The target is a response regulator from Verrucomicrobium, or possibly one domain of it.

Target sequence: MPPSSTQPSFLVVEDSDEDFMALERILRRANAPARLQRCTSAEQVLAMMRAPVIPDRTPPELPSLIVLDLNLPGLNGRTVLTAVREHPRFKTVPVVIFSTSSNPQDIAWCYENGANSYHVKEMDYSAFKRGVEMLVAYWLEAVRLPPTSGSSTAAPTGL

Starting minibinder: SRRERERQEAKAKLLKIHDGEEILTSKDAAFIIKVLRWKSDTEKEFENLVKFLLEVKDGLVDKKRAKRILNLILVTVDT

Predicted structure:
Amino acid sequence: MPPSSTQPSFLVVEDSDEDFMALERILRRANAPARLQRCTSAEQVLAMMRAPVIPDRTPPELPSLIVLDLNLPGLNGRTVLTAVREHPRFKTVPVVIFSTSSNPQDIAWCYENGANSYHVKEMDYSAFKRGVEMLVAYWLEAVRLPPTSGSSTAAPTGL
Amino acid sequence: SRRERERQEAKAKLLKIHDGEEILTSKDAAFIIKVLRWKSDTEKEFENLVKFLLEVKDGLVDKKRAKRILNLILVTVDT
């Protein structure tokens, strides 16, 4: 049978334990078919993207989606977006901004630099929960995500 | 059912505390912990949520983090 049983993976770049756990809980309670990976800093993401090439192995699978908070310790989240879009393997991974910033300059910059969507992380509980639910519904139910790597070698790339 | 009524009561109390309309008292914390016992998926999750709730009650976290904690607890109770 085809090897299509793998769940998509979300790379969540989020330094707040509480916000990450809330996101994870919403996904789990909705039975969302996604596996979460977490980075808590821009530096962790950059290090992950520089992981060594293993000559005789299939390259590691890409995340299916990146959920990126701009407010990170150290290097800011803009650095992550730029690095993802310049990376030869990661450049096609959808990047969804999920940030407390509603600053129009942050929003504009992110779209100019290849963010696929920008979601403001609301402090109000009802708005926060609805925002996460809409993000998950759109990206897991409405959208066809890009392939994560070469387990299928046939012509699907003709799309 | 009694559990559903208690869940709704805990949610309503948590929303008022989250919105700054009420202070989280020891009595409220005990009630919310009772609901968290059966709403938490694992023993580890229950222990973490109780710790977070008590940090809010005892004023050990700032207002911004308190709201983040209350969002997490609300998500847990609300579903």

All structures and changes in binding described here are computed predictions, and none has been checked by measurement.

Round 1 introduces E45V and R65M, and the binder's predicted association with the target deteriorates sharply. In the starting design, E45 on helix 3 forms salt bridges with the target's R25 and R28, while R65 on helix 4 pairs with the target's E18. The variant cannot be placed reliably on the target, plausibly because neither new side chain has the charge these bridges require.

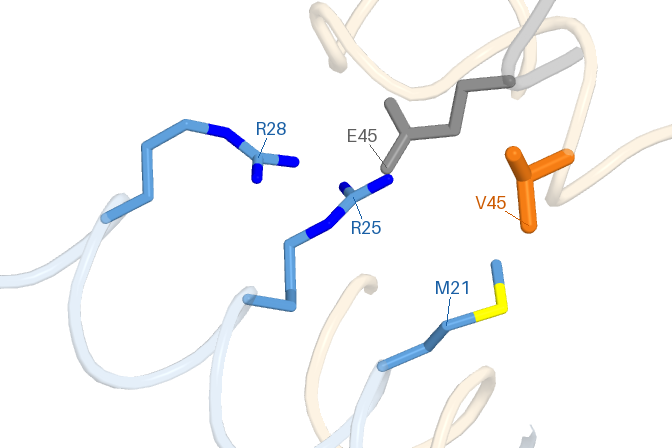
E45V on the earlier pose, with the old side chain gray, the new one orange, and target residues M21, R25 and R28 blue. These views use one predicted model apiece and draw its polar contacts as dashes; the text follows the consensus of the predictions, so the two can differ.

Round 2 returns to the starting design with D41G and L72I, which are predicted to destabilize the complex greatly. The binder's loop residue D41 originally pairs with the target's R28, and L72 on helix 4 rests against the target's M21 and A22. No dependable pose emerges. Glycine removes a charge and isoleucine moves a branch closer to the backbone, so either could be responsible.

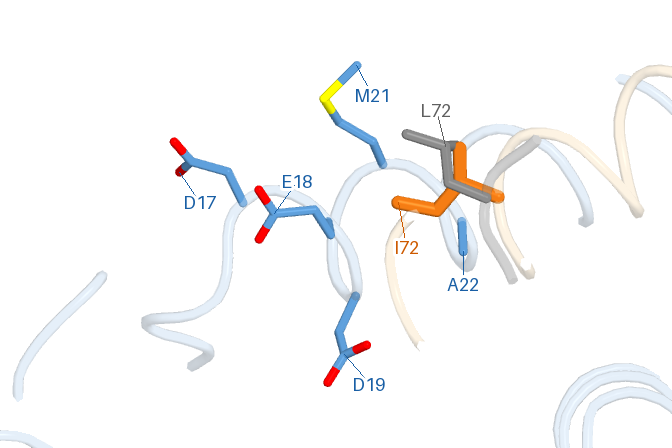
L72I on the earlier pose, beside target residues D17, E18, D19, M21 and A22.

With K64Y and R68A in round 3, the binder is expected to hold the target far less firmly. On helix 4, K64 only grazes the target's M123, whereas R68 lies against the target's E18 and D19 and forms a salt bridge with the latter. The new contacts are uncertain, but removing arginine from this acidic patch seems the likelier cause.

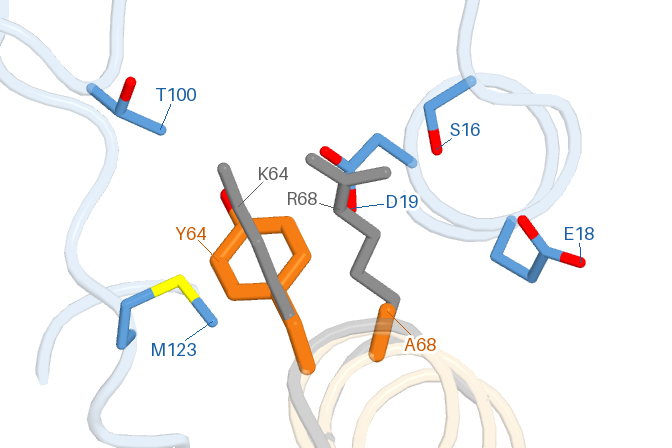
R68A and K64Y on the earlier pose, near target residues E18, D19 and M123.

Adding E45D and R65Q in round 4 should make binding much weaker. Aspartate keeps its charge but is one carbon shorter, and may not reach the target's R25 and R28. Glutamine can donate hydrogen bonds but cannot form a salt bridge with the target's E18. Without a reliable pose, both explanations remain tentative.

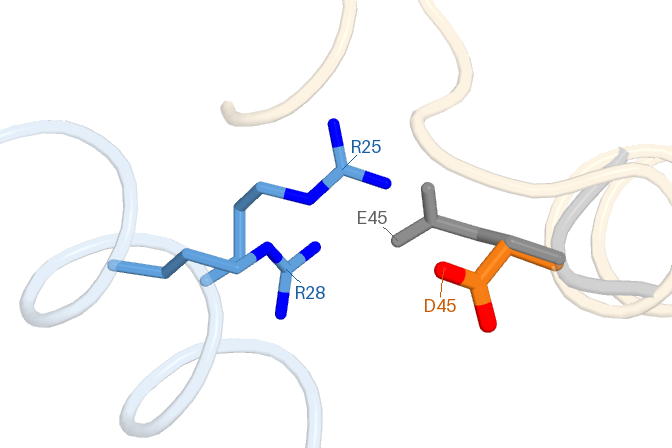
E45D on the earlier pose, with target residues R25 and R28.

In round 5, the R68Q and L72I mutations severely compromise predicted affinity. Glutamine removes the charge facing the target's D19, and isoleucine reshapes the surface that meets the target's M21 and A22. The variant finds no convincing placement, and the two effects cannot be separated.

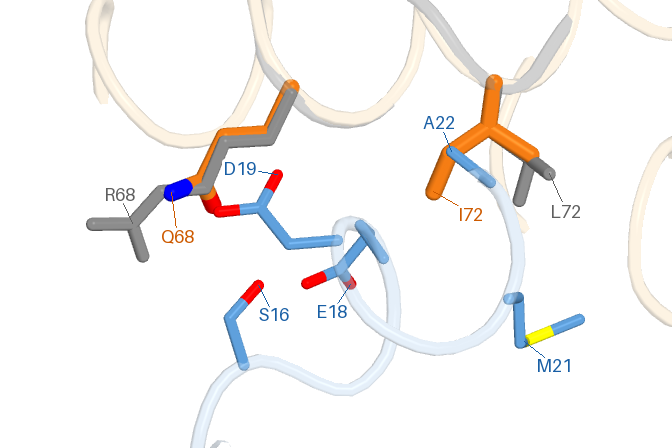
R68Q and L72I on the earlier pose, near target residues E18, D19, M21 and A22.

In the R65Y and T79Q variant of round 6, the modelled interaction is greatly weakened. The binder's terminal T79 hardly reaches the target's R29, so suspicion falls on position 65, where tyrosine cannot replace the salt bridge to the target's E18. Where the new side chains sit is unresolved.

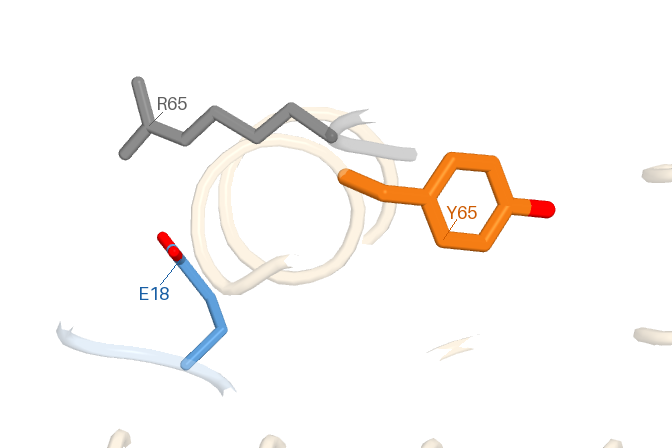
R65Y on the earlier pose, with target residue E18.

With F52Q and T76S in round 7, predicted association deteriorates steeply. F52 on helix 3 originally covers the target's M21, while T76 on helix 4 leans on the target's R25 and makes a backbone hydrogen bond to its R29. Both replacements offer less nonpolar surface, which may be why no clear pose is found.

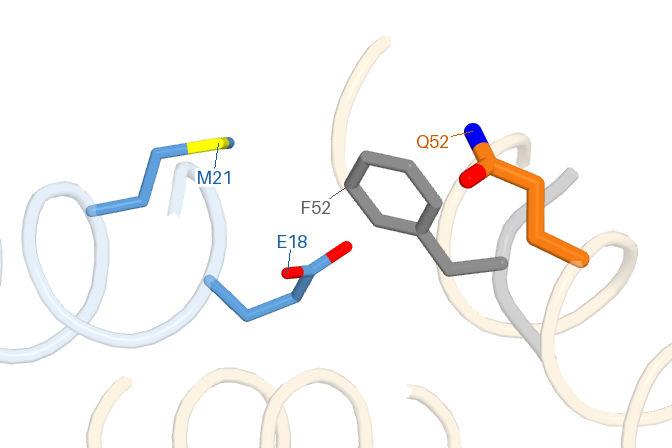
F52Q on the earlier pose, with target residues E18 and M21.

Round 8, still working from the starting design, combines F52Y and K64E, which are predicted to stabilize the complex. Position 52 leaves the target's M21, and neither new side chain keeps a steady target contact. Elsewhere, the binder's T76 gains a hydrogen bond to the target's R25, while the binder's E45 loses both salt bridges. These contacts do not readily explain the gain. Both mutations are carried forward in the best design so far.

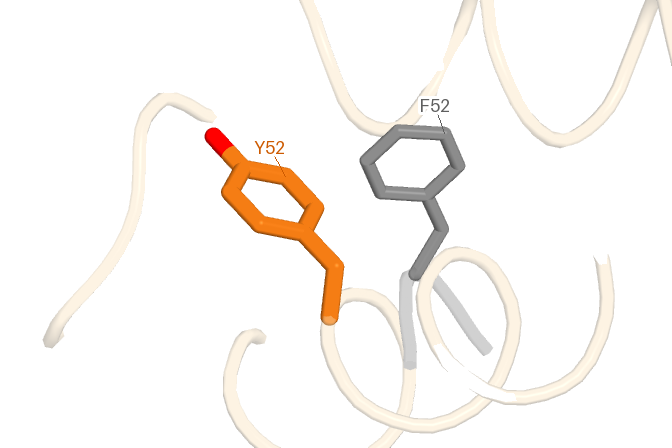
F52Y, with the old binder laid onto the new pose and no target residue near enough to draw.

With R68K and L74Y in round 9, the binder is expected to grip the target much less firmly. In the best design so far, R68 hydrogen bonds to the target's S16 and touches its D19, while L74 on helix 4 meets the target's Y125 through packing and a backbone hydrogen bond. The variant's pose is uncertain. Lysine may lack arginine's reach and bonding geometry, or tyrosine may be too bulky.

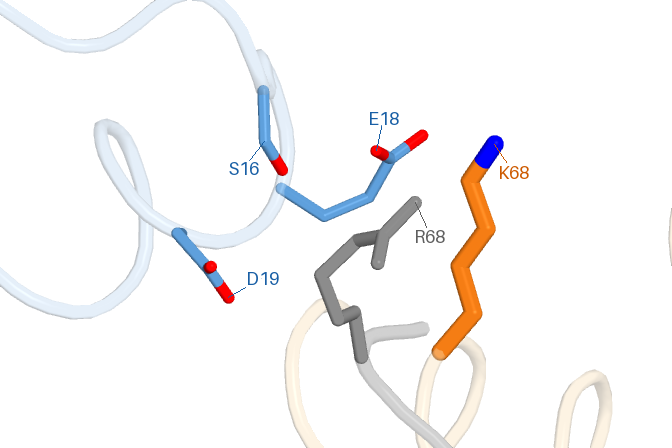
R68K on the earlier pose, with target residues S16, E18 and D19.

Adding R68M and V75A in round 10 should make binding far weaker. Methionine cannot reproduce arginine's hydrogen bond to the target's S16. V75 on helix 4 nestles among the target's R25, I26 and Y125, where alanine would probably leave a gap, although there is no trustworthy pose to show it.

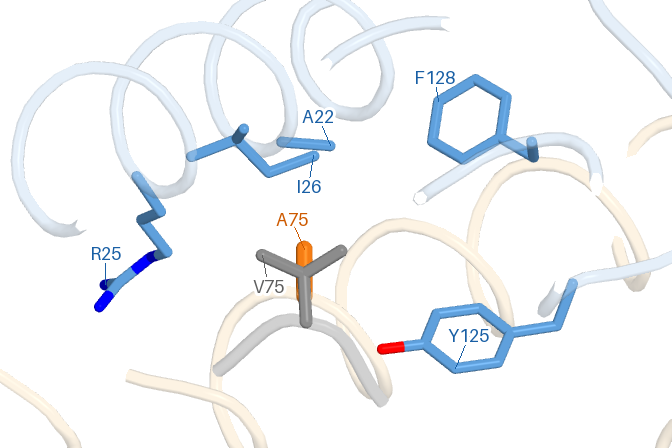
V75A on the earlier pose, among target residues A22, R25, I26, Y125 and F128.

In round 11, the V75I and T76V mutations greatly boost predicted affinity. Isoleucine keeps valine's contacts and, with one more carbon, also reaches the target's F128 and K129. V76 stays against the target's R25 and hydrogen bonds to it through the backbone. The binder's K39 gains a backbone hydrogen bond to that same arginine, and its D41 gains a salt bridge to the target's R29, though its H18 and R68 lose some packing. Fuller hydrophobic packing is a plausible explanation, but neither mutation is tested alone. Both join the best design so far.

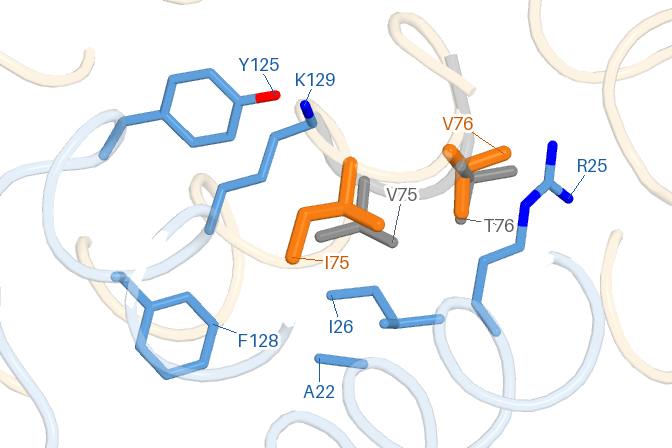
V75I and T76V among target residues A22, R25, I26, Y125, F128 and K129.

In the K39R and N48G variant of round 12, the computed interaction is much weakened. On helix 2, R39 keeps the backbone bond to the target's R25, but its positive charge now lies near the target's R29 as well as R25. The binder's D41 loses its salt bridges to the target's R25, R28 and R29. Glycine also gives up N48's contact with the target's M21 and may loosen helix 3.

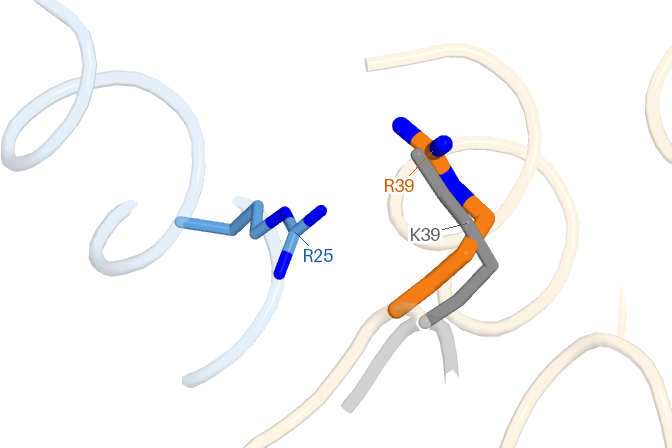
K39R beside target residue R25.

With K39E and E64K in round 13, predicted association holds about steady. E39 retains the backbone bond to the target's R25 without the charge repulsion, while K64 only brushes the target's M123, where E64 had packed. The binder's D78 gains a salt bridge to the target's K129, but the binder's I75 loses some packing. Gains and losses may cancel, and neither mutation is kept.

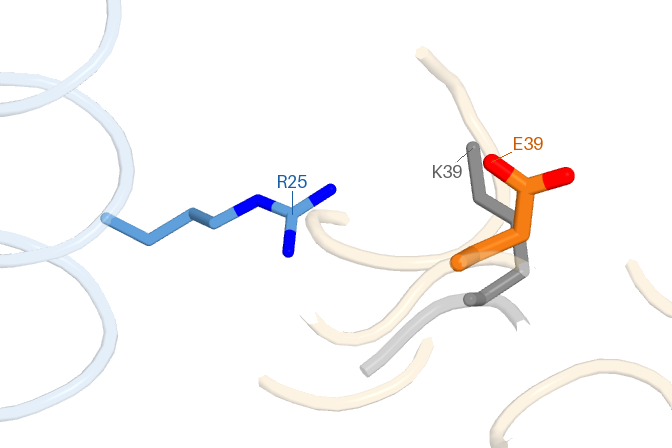
K39E beside target residue R25.

Round 14 brings N48P and R65Q, which are predicted to destabilize the complex severely. The binder's N48 had touched the target's M21, and proline there is likely to distort helix 3. Glutamine again removes the salt bridge to the target's E18. No reliable pose is available to tell these effects apart.

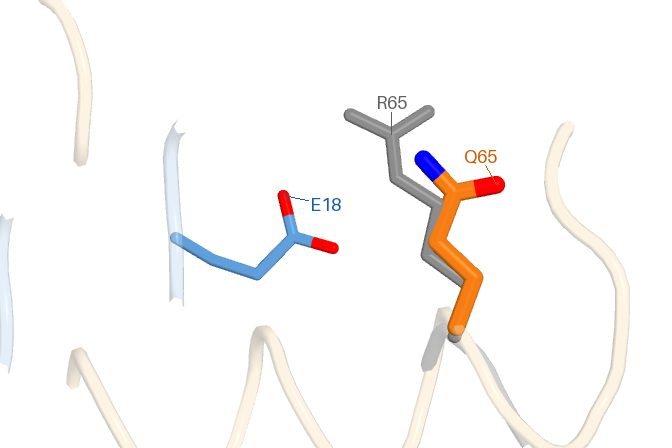
R65Q on the earlier pose, with target residue E18.

With N48Q and Y52F in round 15, the binder is expected to hold the target more firmly. The longer Q48 maintains contact with the target's M21, and glutamine generally suits a helix better than asparagine. Y52 had by now settled against the target's D17 and hydrogen bonded to it; phenylalanine loses that bond but lies against both D17 and neighboring E18. Either change could help, and both enter the best design so far.

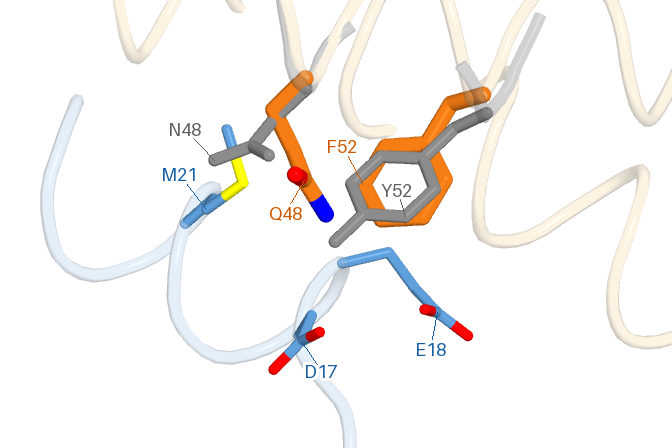
Y52F and N48Q with target residues D17, E18 and M21.

Adding F52T and N71R in round 16 should make binding much weaker. Threonine loses the ring's contacts with the target's D17 and E18. On helix 4, R71 gains a salt bridge to the target's D19 and bonds to the target backbone at E122 instead of M123. The binder's H18 also loses its hold on the target's M123 and D124. The new bridge apparently cannot offset these losses.

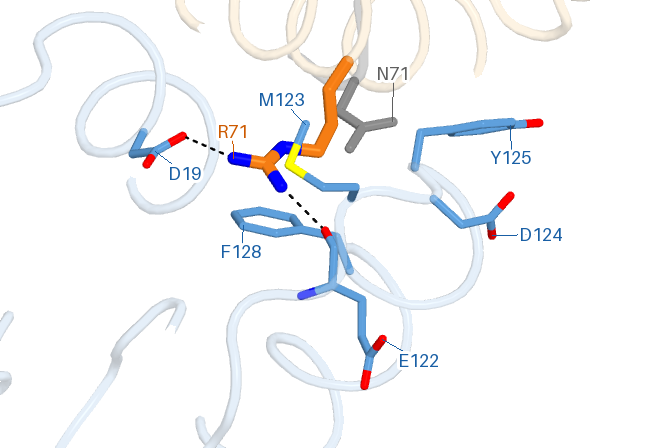
N71R with target residues D19, E122, M123, D124, Y125 and F128.

In round 17, the L72I and D78Y mutations strongly compromise predicted affinity. I72 touches the same target residues as leucine, while Y78 on helix 4 stays against the target's K129 but loses aspartate's hydrogen bond to the target's Y125. The binder's N71 and L74 lose their hydrogen bonds to the target too, suggesting that the helix sits less well.

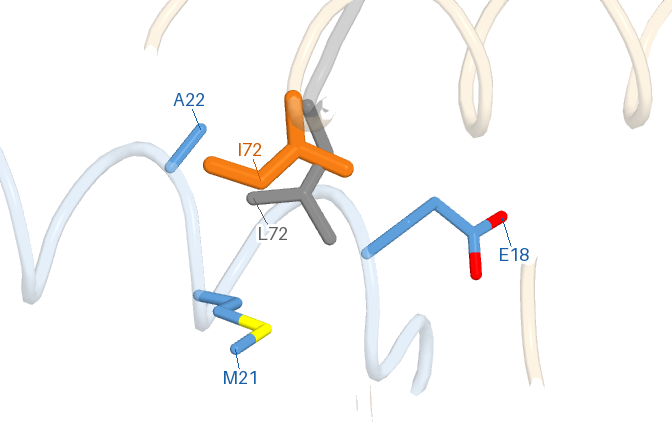
L72I with target residues E18, M21 and A22.

The best design overall comes from round 15 and is predicted to bind far better than the start. It carries N48Q, K64E, V75I and T76V, with position 52 restored to phenylalanine.

Final sequence: SRRERERQEAKAKLLKIHDGEEILTSKDAAFIIKVLRWKSDTEKEFEQLVKFLLEVKDGLVDKERAKRILNLILIVVDT

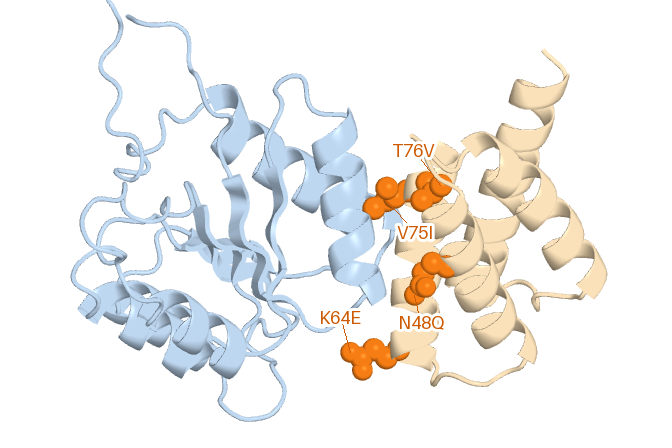
The final complex, with the target pale blue, the binder pale orange, and side chains that differ from the start as orange spheres.

The predictions favor a binder whose helix 4 carries most of the interface. Its center is nonpolar: L72 meets the target's M21 and A22, I75 reaches the target's I26 and F128, and V76 lies along the target's R25. Hydrogen bonds flank this center, from the binder's H18 and N71 to the target's M123 backbone, and from the binder's D78 and L74 backbone to the target's Y125. Helix 3 adds packing through glutamine at 48 and an aromatic ring at 52.

The predictions also favor matching the target's charged patches, with binder arginines at 65 and 68 facing its E18, and acidic residues at 41 and 45 facing its R25, R28 and R29 cluster. They disfavor removing these charges or shortening the side chains that carry them, shrinking 52 or 75, placing glycine or proline at 48, and using isoleucine at 72. Because the mutations come in pairs, each of these single-position preferences remains an inference.